Engineer: The target is a bacterial DUF3795 domain-containing protein: MDTGWLAACGLDCGPCEIRLAPADEVAARVVVDWFRSQGWLAEGEGMAQVLDRKMYCTGCLGSRETHWSADCWILTCCVDQRGHDNCAQCERFPCPRLVDWARQNEGYGAALARLQRLHAGSGMPPA

The starting nanobody, numbered sequentially rather than by an antibody scheme, is: DVQLVESGGGLVQPGGSLRLSCAASESISHLGPLAWYRQGPGEQRELVAVIFNADSTYYADSVKGRFTISRDNAKNMVYLLMSNLRPEDTAVYYCNRDRDGPWGQGTQVTVSS

Structure prediction before any mutation:
Amino acid sequence: MDTGWLAACGLDCGPCEIRLAPADEVAARVVVDWFRSQGWLAEGEGMAQVLDRKMYCTGCLGSRETHWSADCWILTCCVDQRGHDNCAQCERFPCPRLVDWARQNEGYGAALARLQRLHAGSGMPPA
Amino acid sequence: DVQLVESGGGLVQPGGSLRLSCAASESISHLGPLAWYRQGPGEQRELVAVIFNADSTYYADSVKGRFTISRDNAKNMVYLLMSNLRPEDTAVYYCNRDRDGPWGQGTQVTVSS
């Protein structure tokens, strides 16, 4: 697994169009079309407005000004307070709060499972 | 699906102010952008305002400078503060995160003398 675009919560942000859009023309078209369908961009607006208005993401290890979730508690706890890249690196992994978060949908469940595989491969003792 | 419930509408005089609230059934800190739309009589729904990451915002031209969108992630709330209201702002207002997804009942705003 390439962990270069792994989110703090375990989501795989490698293929995310919102993250890719500033540098990938195909992803940019997907994002612009989506925003227009929502009414968030005018008909003549495009990636220039997306960039200017910070309607994209630079990942959990990037700027908070360009993060898709501005007040993400996982990001604050994991990266900002504890200095980890993701929750699998935490001595309390998997903490109850993260487990509860993962129950909200299948995607979050898959993210937790991904972190569990990383944690097991790290040799770190279970919490 | 996330449930978004609108409230705070009412009757207000031109020039008045009103704050709409949108209560979410789940944490909004991991949702994407959250937006207010409105639909006047016989019209299609149109965007009013959207709030993105880091409180980046976008407004329809007709409401710029008069309306403010904000959110409080701790309370799972999105707000629309409407100032200097005009009769043409009369509409049902909806809070929404995905135009293809389900819509709530909305909250009626009526601006009348």

Where does it sit?

Analyst: On target loops carrying W40, M55 and H67 to C72, flanked by helical Q38, R53 and W101. Binder P33, L47, V50 and F52 gather around target W40, while CDR3 meets target Q38. These structures and binding effects, however plausible, are computed rather than measured.

Engineer: Is R97→D + R99→K in CDR3 tolerated without loss of affinity?

Analyst: No, predicted affinity falls sharply, and no reliable pose emerges. Binder R99 lay against target Q38 and hydrogen-bonded to it through the backbone, while R97 hardly reached the target. Either substitution could be responsible.

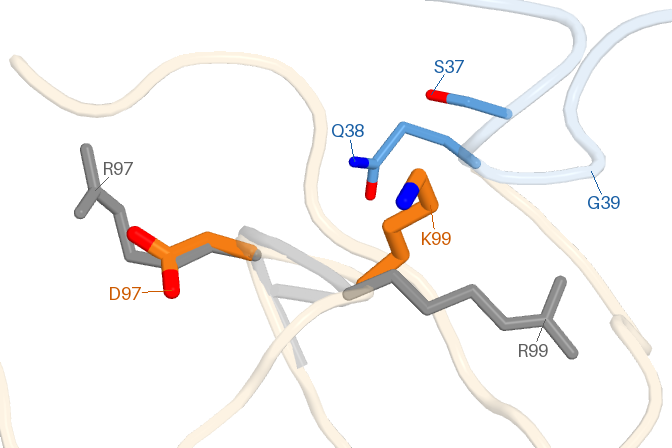
R97→D + R99→K overlaid on the earlier pose near target Q38, with old side chains gray, new ones orange and target residues blue. Only one of the repeated predictions is pictured each time, with dashes for its possible hydrogen bonds; a bond that most other predictions lack is treated as absent in the text.

Engineer: Does S56→N + Y58→V in CDR2 enhance affinity over the incumbent?

Analyst: Yes, predicted affinity is enhanced, making this the incumbent. N56 keeps serine's hydrogen bond to the target R53 backbone and adds one to that of K54. Valine gives up most of tyrosine's packing on target W40 and R53, so that ring seems dispensable.

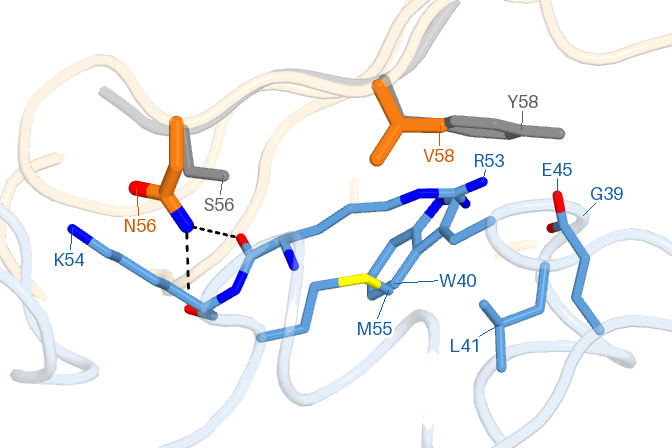
S56→N + Y58→V beside target W40, R53 and K54.

Engineer: Does S29→Y + N56→D weaken binding?

Analyst: Yes, greatly in the prediction, with no dependable pose. Tyrosine may crowd the spot where CDR1's S29 met target D71, and aspartate lacks the amide with which N56 can donate to the target backbone.

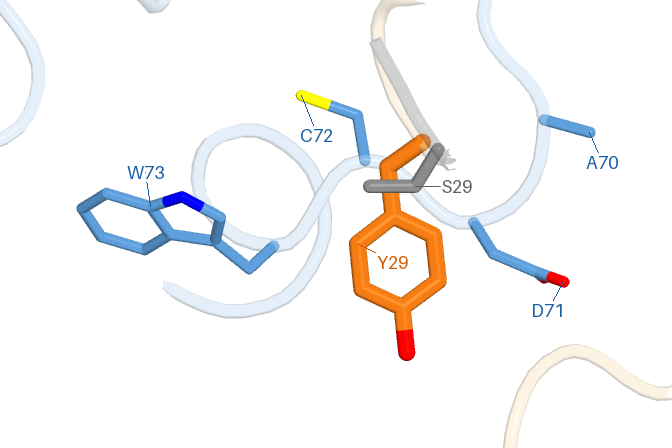
S29→Y near target D71 and C72.

Engineer: Does N53→S + D98→N make a better or a worse binder?

Analyst: A far worse one, as modelled, with no convincing placement. Binder N53 bonded to the target H67 backbone and touched W68 and A70, which serine may be too short to do. Binder D98 bonded to target Q38, so the cause is ambiguous.

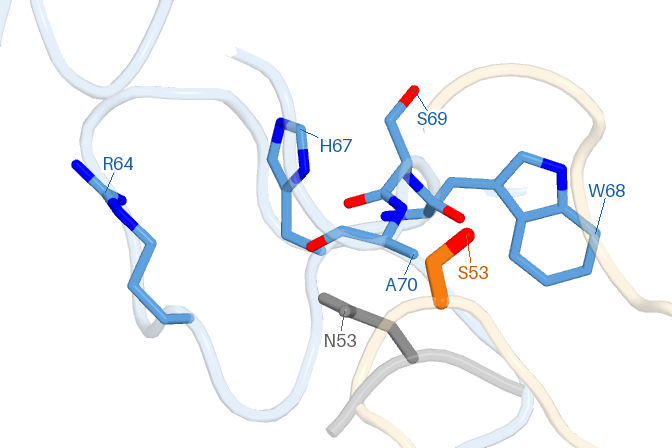
N53→S overlaid on the earlier pose near target H67, W68 and A70.

Engineer: Does A54→P in CDR2 enhance binding?

Analyst: Yes, predicted binding improves, and it becomes the incumbent. Alanine grazed target R64 and E65, and proline makes no lasting contact. However, binder S29 gains hydrogen bonds to the target C72 and W73 backbone, and H30 regains packing on target W101. Proline may stiffen CDR2 and help the neighbouring loop settle.

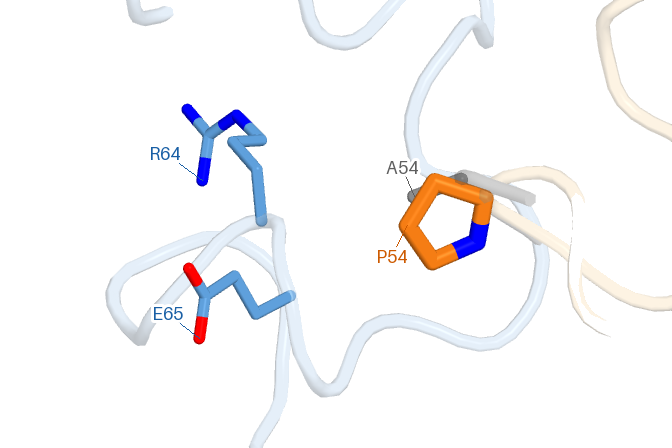
A54→P near target R64 and E65.

Engineer: Would you expect S29→A + N53→G to destabilise the complex?

Analyst: Yes, it is likely destabilised. A29 loses both bonds to target C72 and W73, G53 scarcely reaches target A70, and binder H30 and L31 lose their backbone bonds to target S69. The missing hydroxyl or glycine's flexibility could loosen the loops.

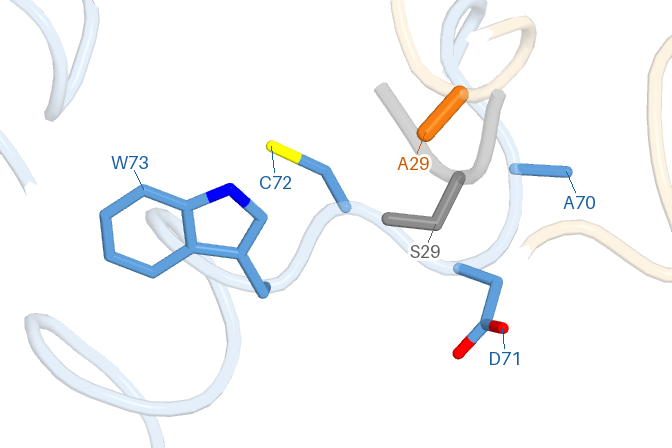
S29→A beside target C72 and W73.

Engineer: Is S29→G + L31→P tolerated?

Analyst: No, predicted affinity drops. P31 keeps the backbone bond to target S69, but G29 loses steady contact and binder H30 leaves target S69 and W101. Both substitutions alter backbone freedom, which may reshape CDR1.

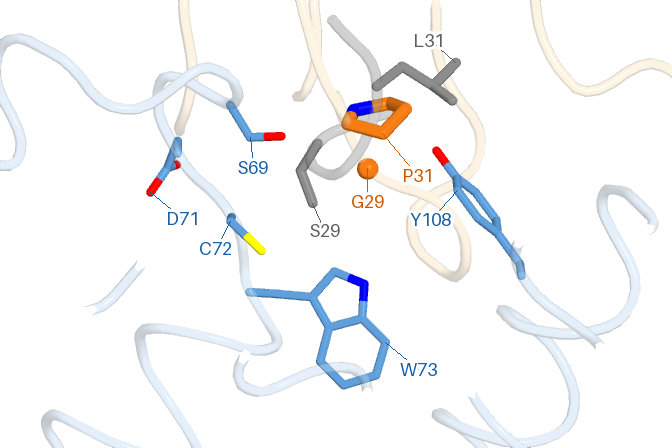
S29→G + L31→P near target S69, C72 and W73.

Engineer: Does G32→L + D98→N show enhanced affinity?

Analyst: No, it is predicted to be greatly diminished. N98 loses the bond to target Q38. Binder G32 sat lightly against target W68 and S69; leucine makes no steady contact, and binder S29 and H30 lose hydrogen bonds. CDR1 may need glycine's compactness there.

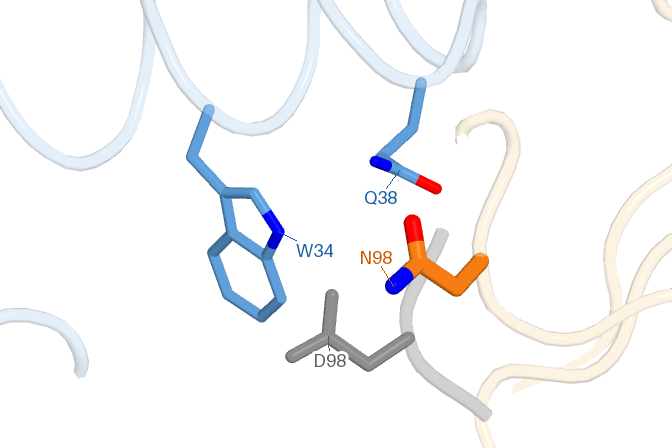
D98→N near target W34 and Q38.

Engineer: Does S27→Y + L31→I in CDR1 weaken binding?

Analyst: Yes, in the model it does. Y27 reaches target D100 and Q104, and I31 keeps the bond to target S69. But binder S29, Y37 and N73 lose bonds to target W73, Q38 and D71, respectively. The new contacts apparently fail to compensate.

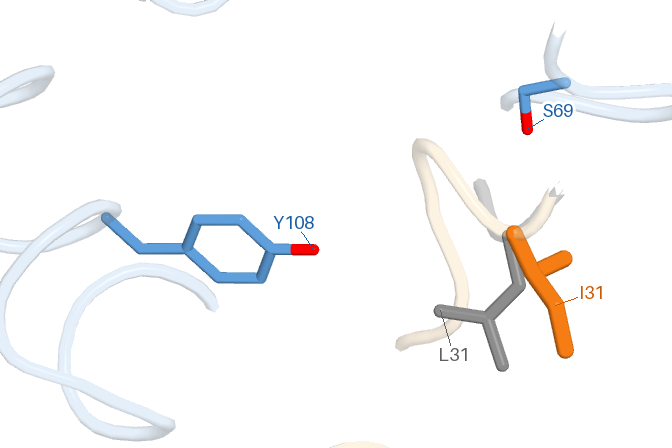
L31→I near target S69 and Y108.

Engineer: Is the binder better or worse with V50→L + D98→V?

Analyst: Much worse, by prediction, with no trustworthy pose. Leucine may overfill the space where V50 meets target W40, and valine cannot reproduce D98's side-chain bond to target Q38.

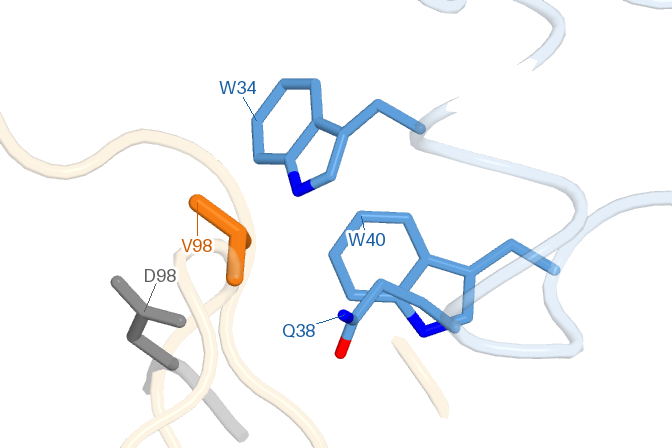
D98→V near target W34, Q38 and W40.

Engineer: Does G32→A + N56→Y enhance binding?

Analyst: No, predicted binding falls steeply and the pose is uncertain. Even a methyl may disturb CDR1 beside target W68 and S69, while tyrosine is a bulky replacement for the amide bonded to the target R53 backbone.

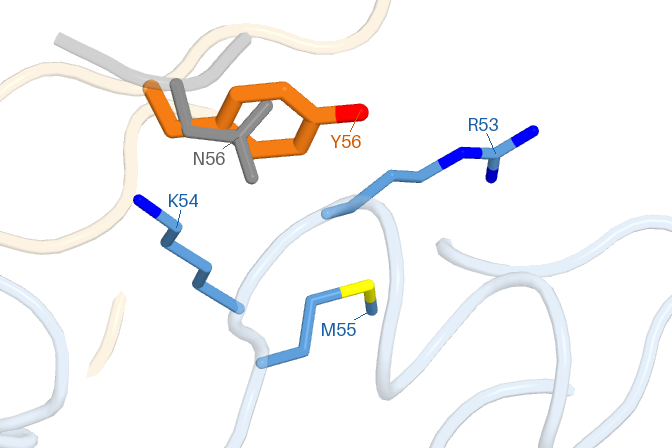
N56→Y overlaid on the earlier pose near target R53, K54 and M55.

Engineer: Would G32→N + A35→L destabilise the complex?

Analyst: Yes, severely in the model, which cannot place the binder reliably. Both enlarge small residues, G32 near target W68 and A35 near target W40. Crowding is plausible, though neither substitution is isolated.

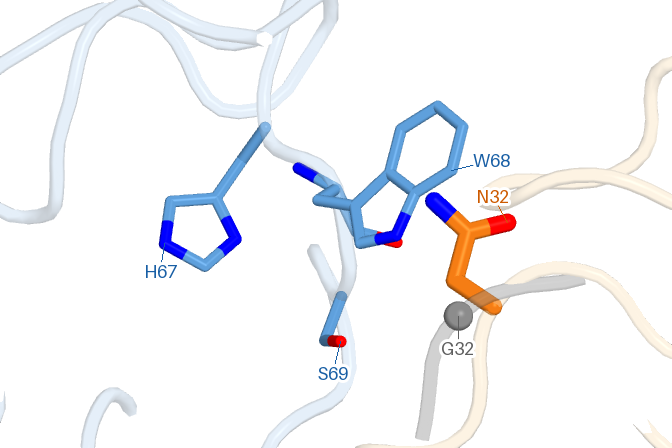
G32→N overlaid on the earlier pose near target H67, W68 and S69.

Engineer: Is F52→R in CDR2 tolerated?

Analyst: No, the predicted loss is large, and no credible pose remains. Phenylalanine nestled against target W40, M55 and W68. This greasy patch presumably suits an aromatic ring far better than a charge.

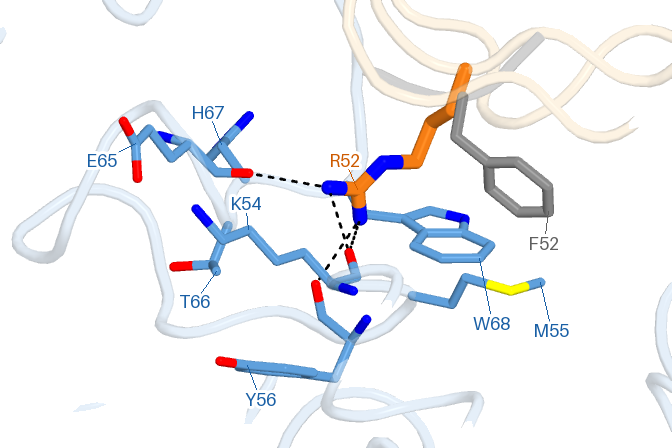
F52→R near target M55 and W68.

Engineer: Does N56→D alone enhance affinity?

Analyst: No, computed affinity is much diminished, without a settled pose. Target R53 and K54 might seem to invite an acid, but binder N56 bonds to R53's backbone. Serine and asparagine can donate to a carbonyl, whereas aspartate cannot. This substitution could explain the S29→Y + N56→D result by itself.

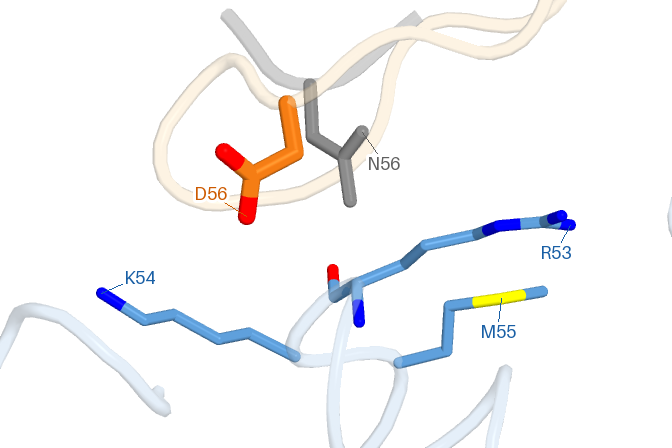
N56→D beside target R53 and K54.

Engineer: Does L31→D weaken binding?

Analyst: Yes, weaker binding is predicted. The backbone bond to target S69 goes, as do binder S29's bonds to target C72 and W73, despite new CDR2 contacts. Leucine's side chain may help hold CDR1 in shape.

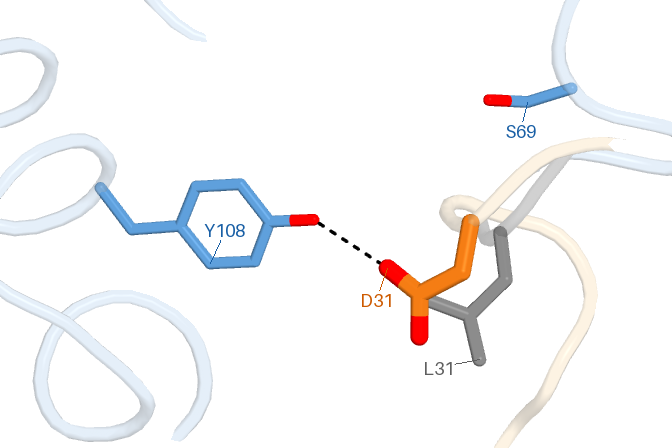
L31→D near target S69 and Y108.

Engineer: Does A35→I + D100→E give a better or a worse binder?

Analyst: A far worse one in the prediction, lacking a reliable pose. Binder A35 only brushed target W40, and D100 target Q38, so the contacts explain little. Bulk at 35 is again a suspect.

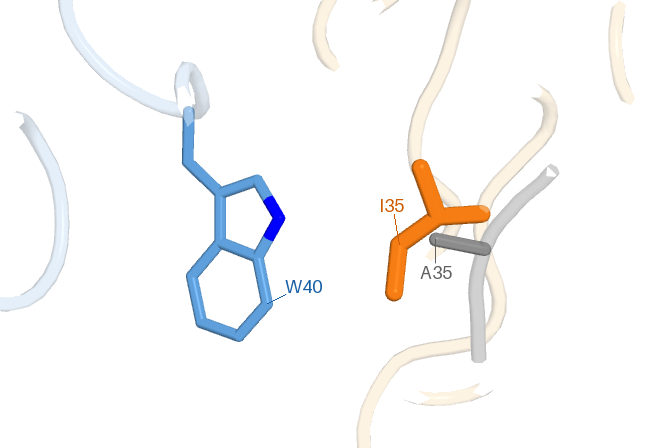
A35→I beside target W40.

Engineer: Does H30→L + N56→E enhance binding?

Analyst: No, modelled binding is much reduced. L30 still packs on target C72 and W101 but loses histidine's bonds to target S69 and Y108. E56 rests against target R53 without the backbone bond, consistent with a need for a donor.

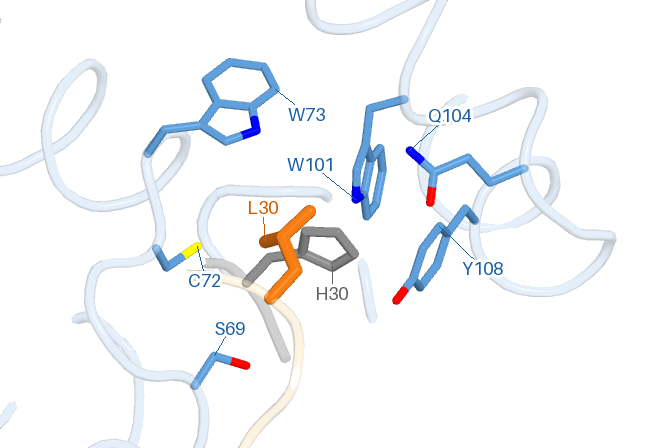
H30→L among target C72, W101 and Y108.

Engineer: Would you expect L31→S + D100→N to destabilise the complex?

Analyst: Yes, it is likely less stable. N100, like aspartate, just skims target Q38. S31 loses its hold on target S69, and binder S29 and H30 lose hydrogen bonds, again suggesting that leucine supports CDR1.

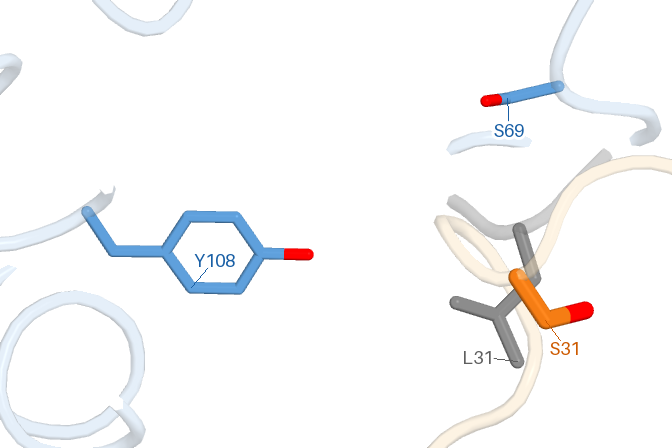
L31→S near target S69 and Y108.

Engineer: Is D55→R + D98→N tolerated without loss of affinity?

Analyst: Yes, predicted affinity even improves, and this becomes the incumbent. Binder position 55 has no steady target contact before or after. N98 trades the bond to target Q38 for packing on target W34 and W40, where a neutral amide may sit more comfortably than a charge. The earlier losses with D98→N may therefore reflect its partners, though neither substitution here earns sole credit.

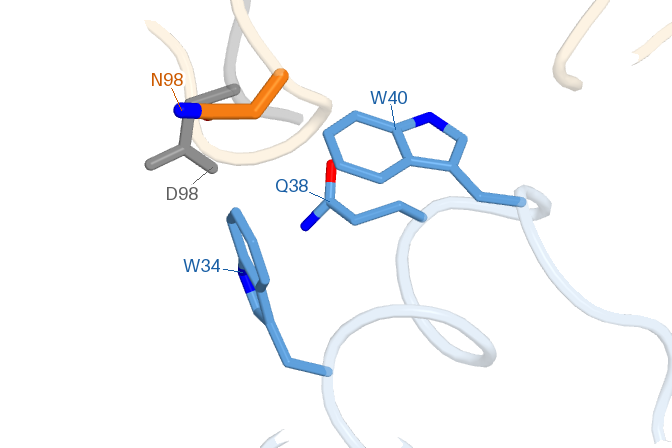
D98→N beside target W34, Q38 and W40.

Engineer: Which design comes out best overall?

Analyst: That one, carrying A54→P + D55→R + S56→N + Y58→V + D98→N. It is predicted to bind far better than the start, with a confidently modelled interface: DVQLVESGGGLVQPGGSLRLSCAASESISHLGPLAWYRQGPGEQRELVAVIFNPRNTVYADSVKGRFTISRDNAKNMVYLLMSNLRPEDTAVYYCNRNRDGPWGQGTQVTVSS

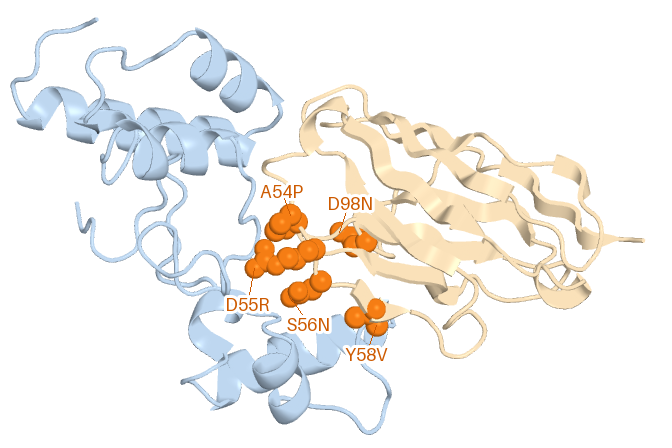
The final complex, with the target pale blue, the binder pale orange and side chains differing from the start as orange spheres.

Engineer: What does this target want from a binder?

Analyst: The predictions favor nonpolar packing around target W40, M55 and W68, supplied by binder P33, L47, V50 and especially aromatic F52. They favor a CDR1 that keeps S29, H30, L31 and G32, hydrogen-bonding to target S69, C72, W73 and Y108. In CDR2 they favor N53 against the target loop, proline at 54 and a small neutral donor at 56 for the target R53 backbone. Binder Y37, R99 and D100 hold target Q38, with N98 against the tryptophans nearby.

They disfavor charge in place of binder F52 and acids at 31 or 56. Larger side chains at 32 or 35 also look best avoided, though that evidence comes only from paired substitutions.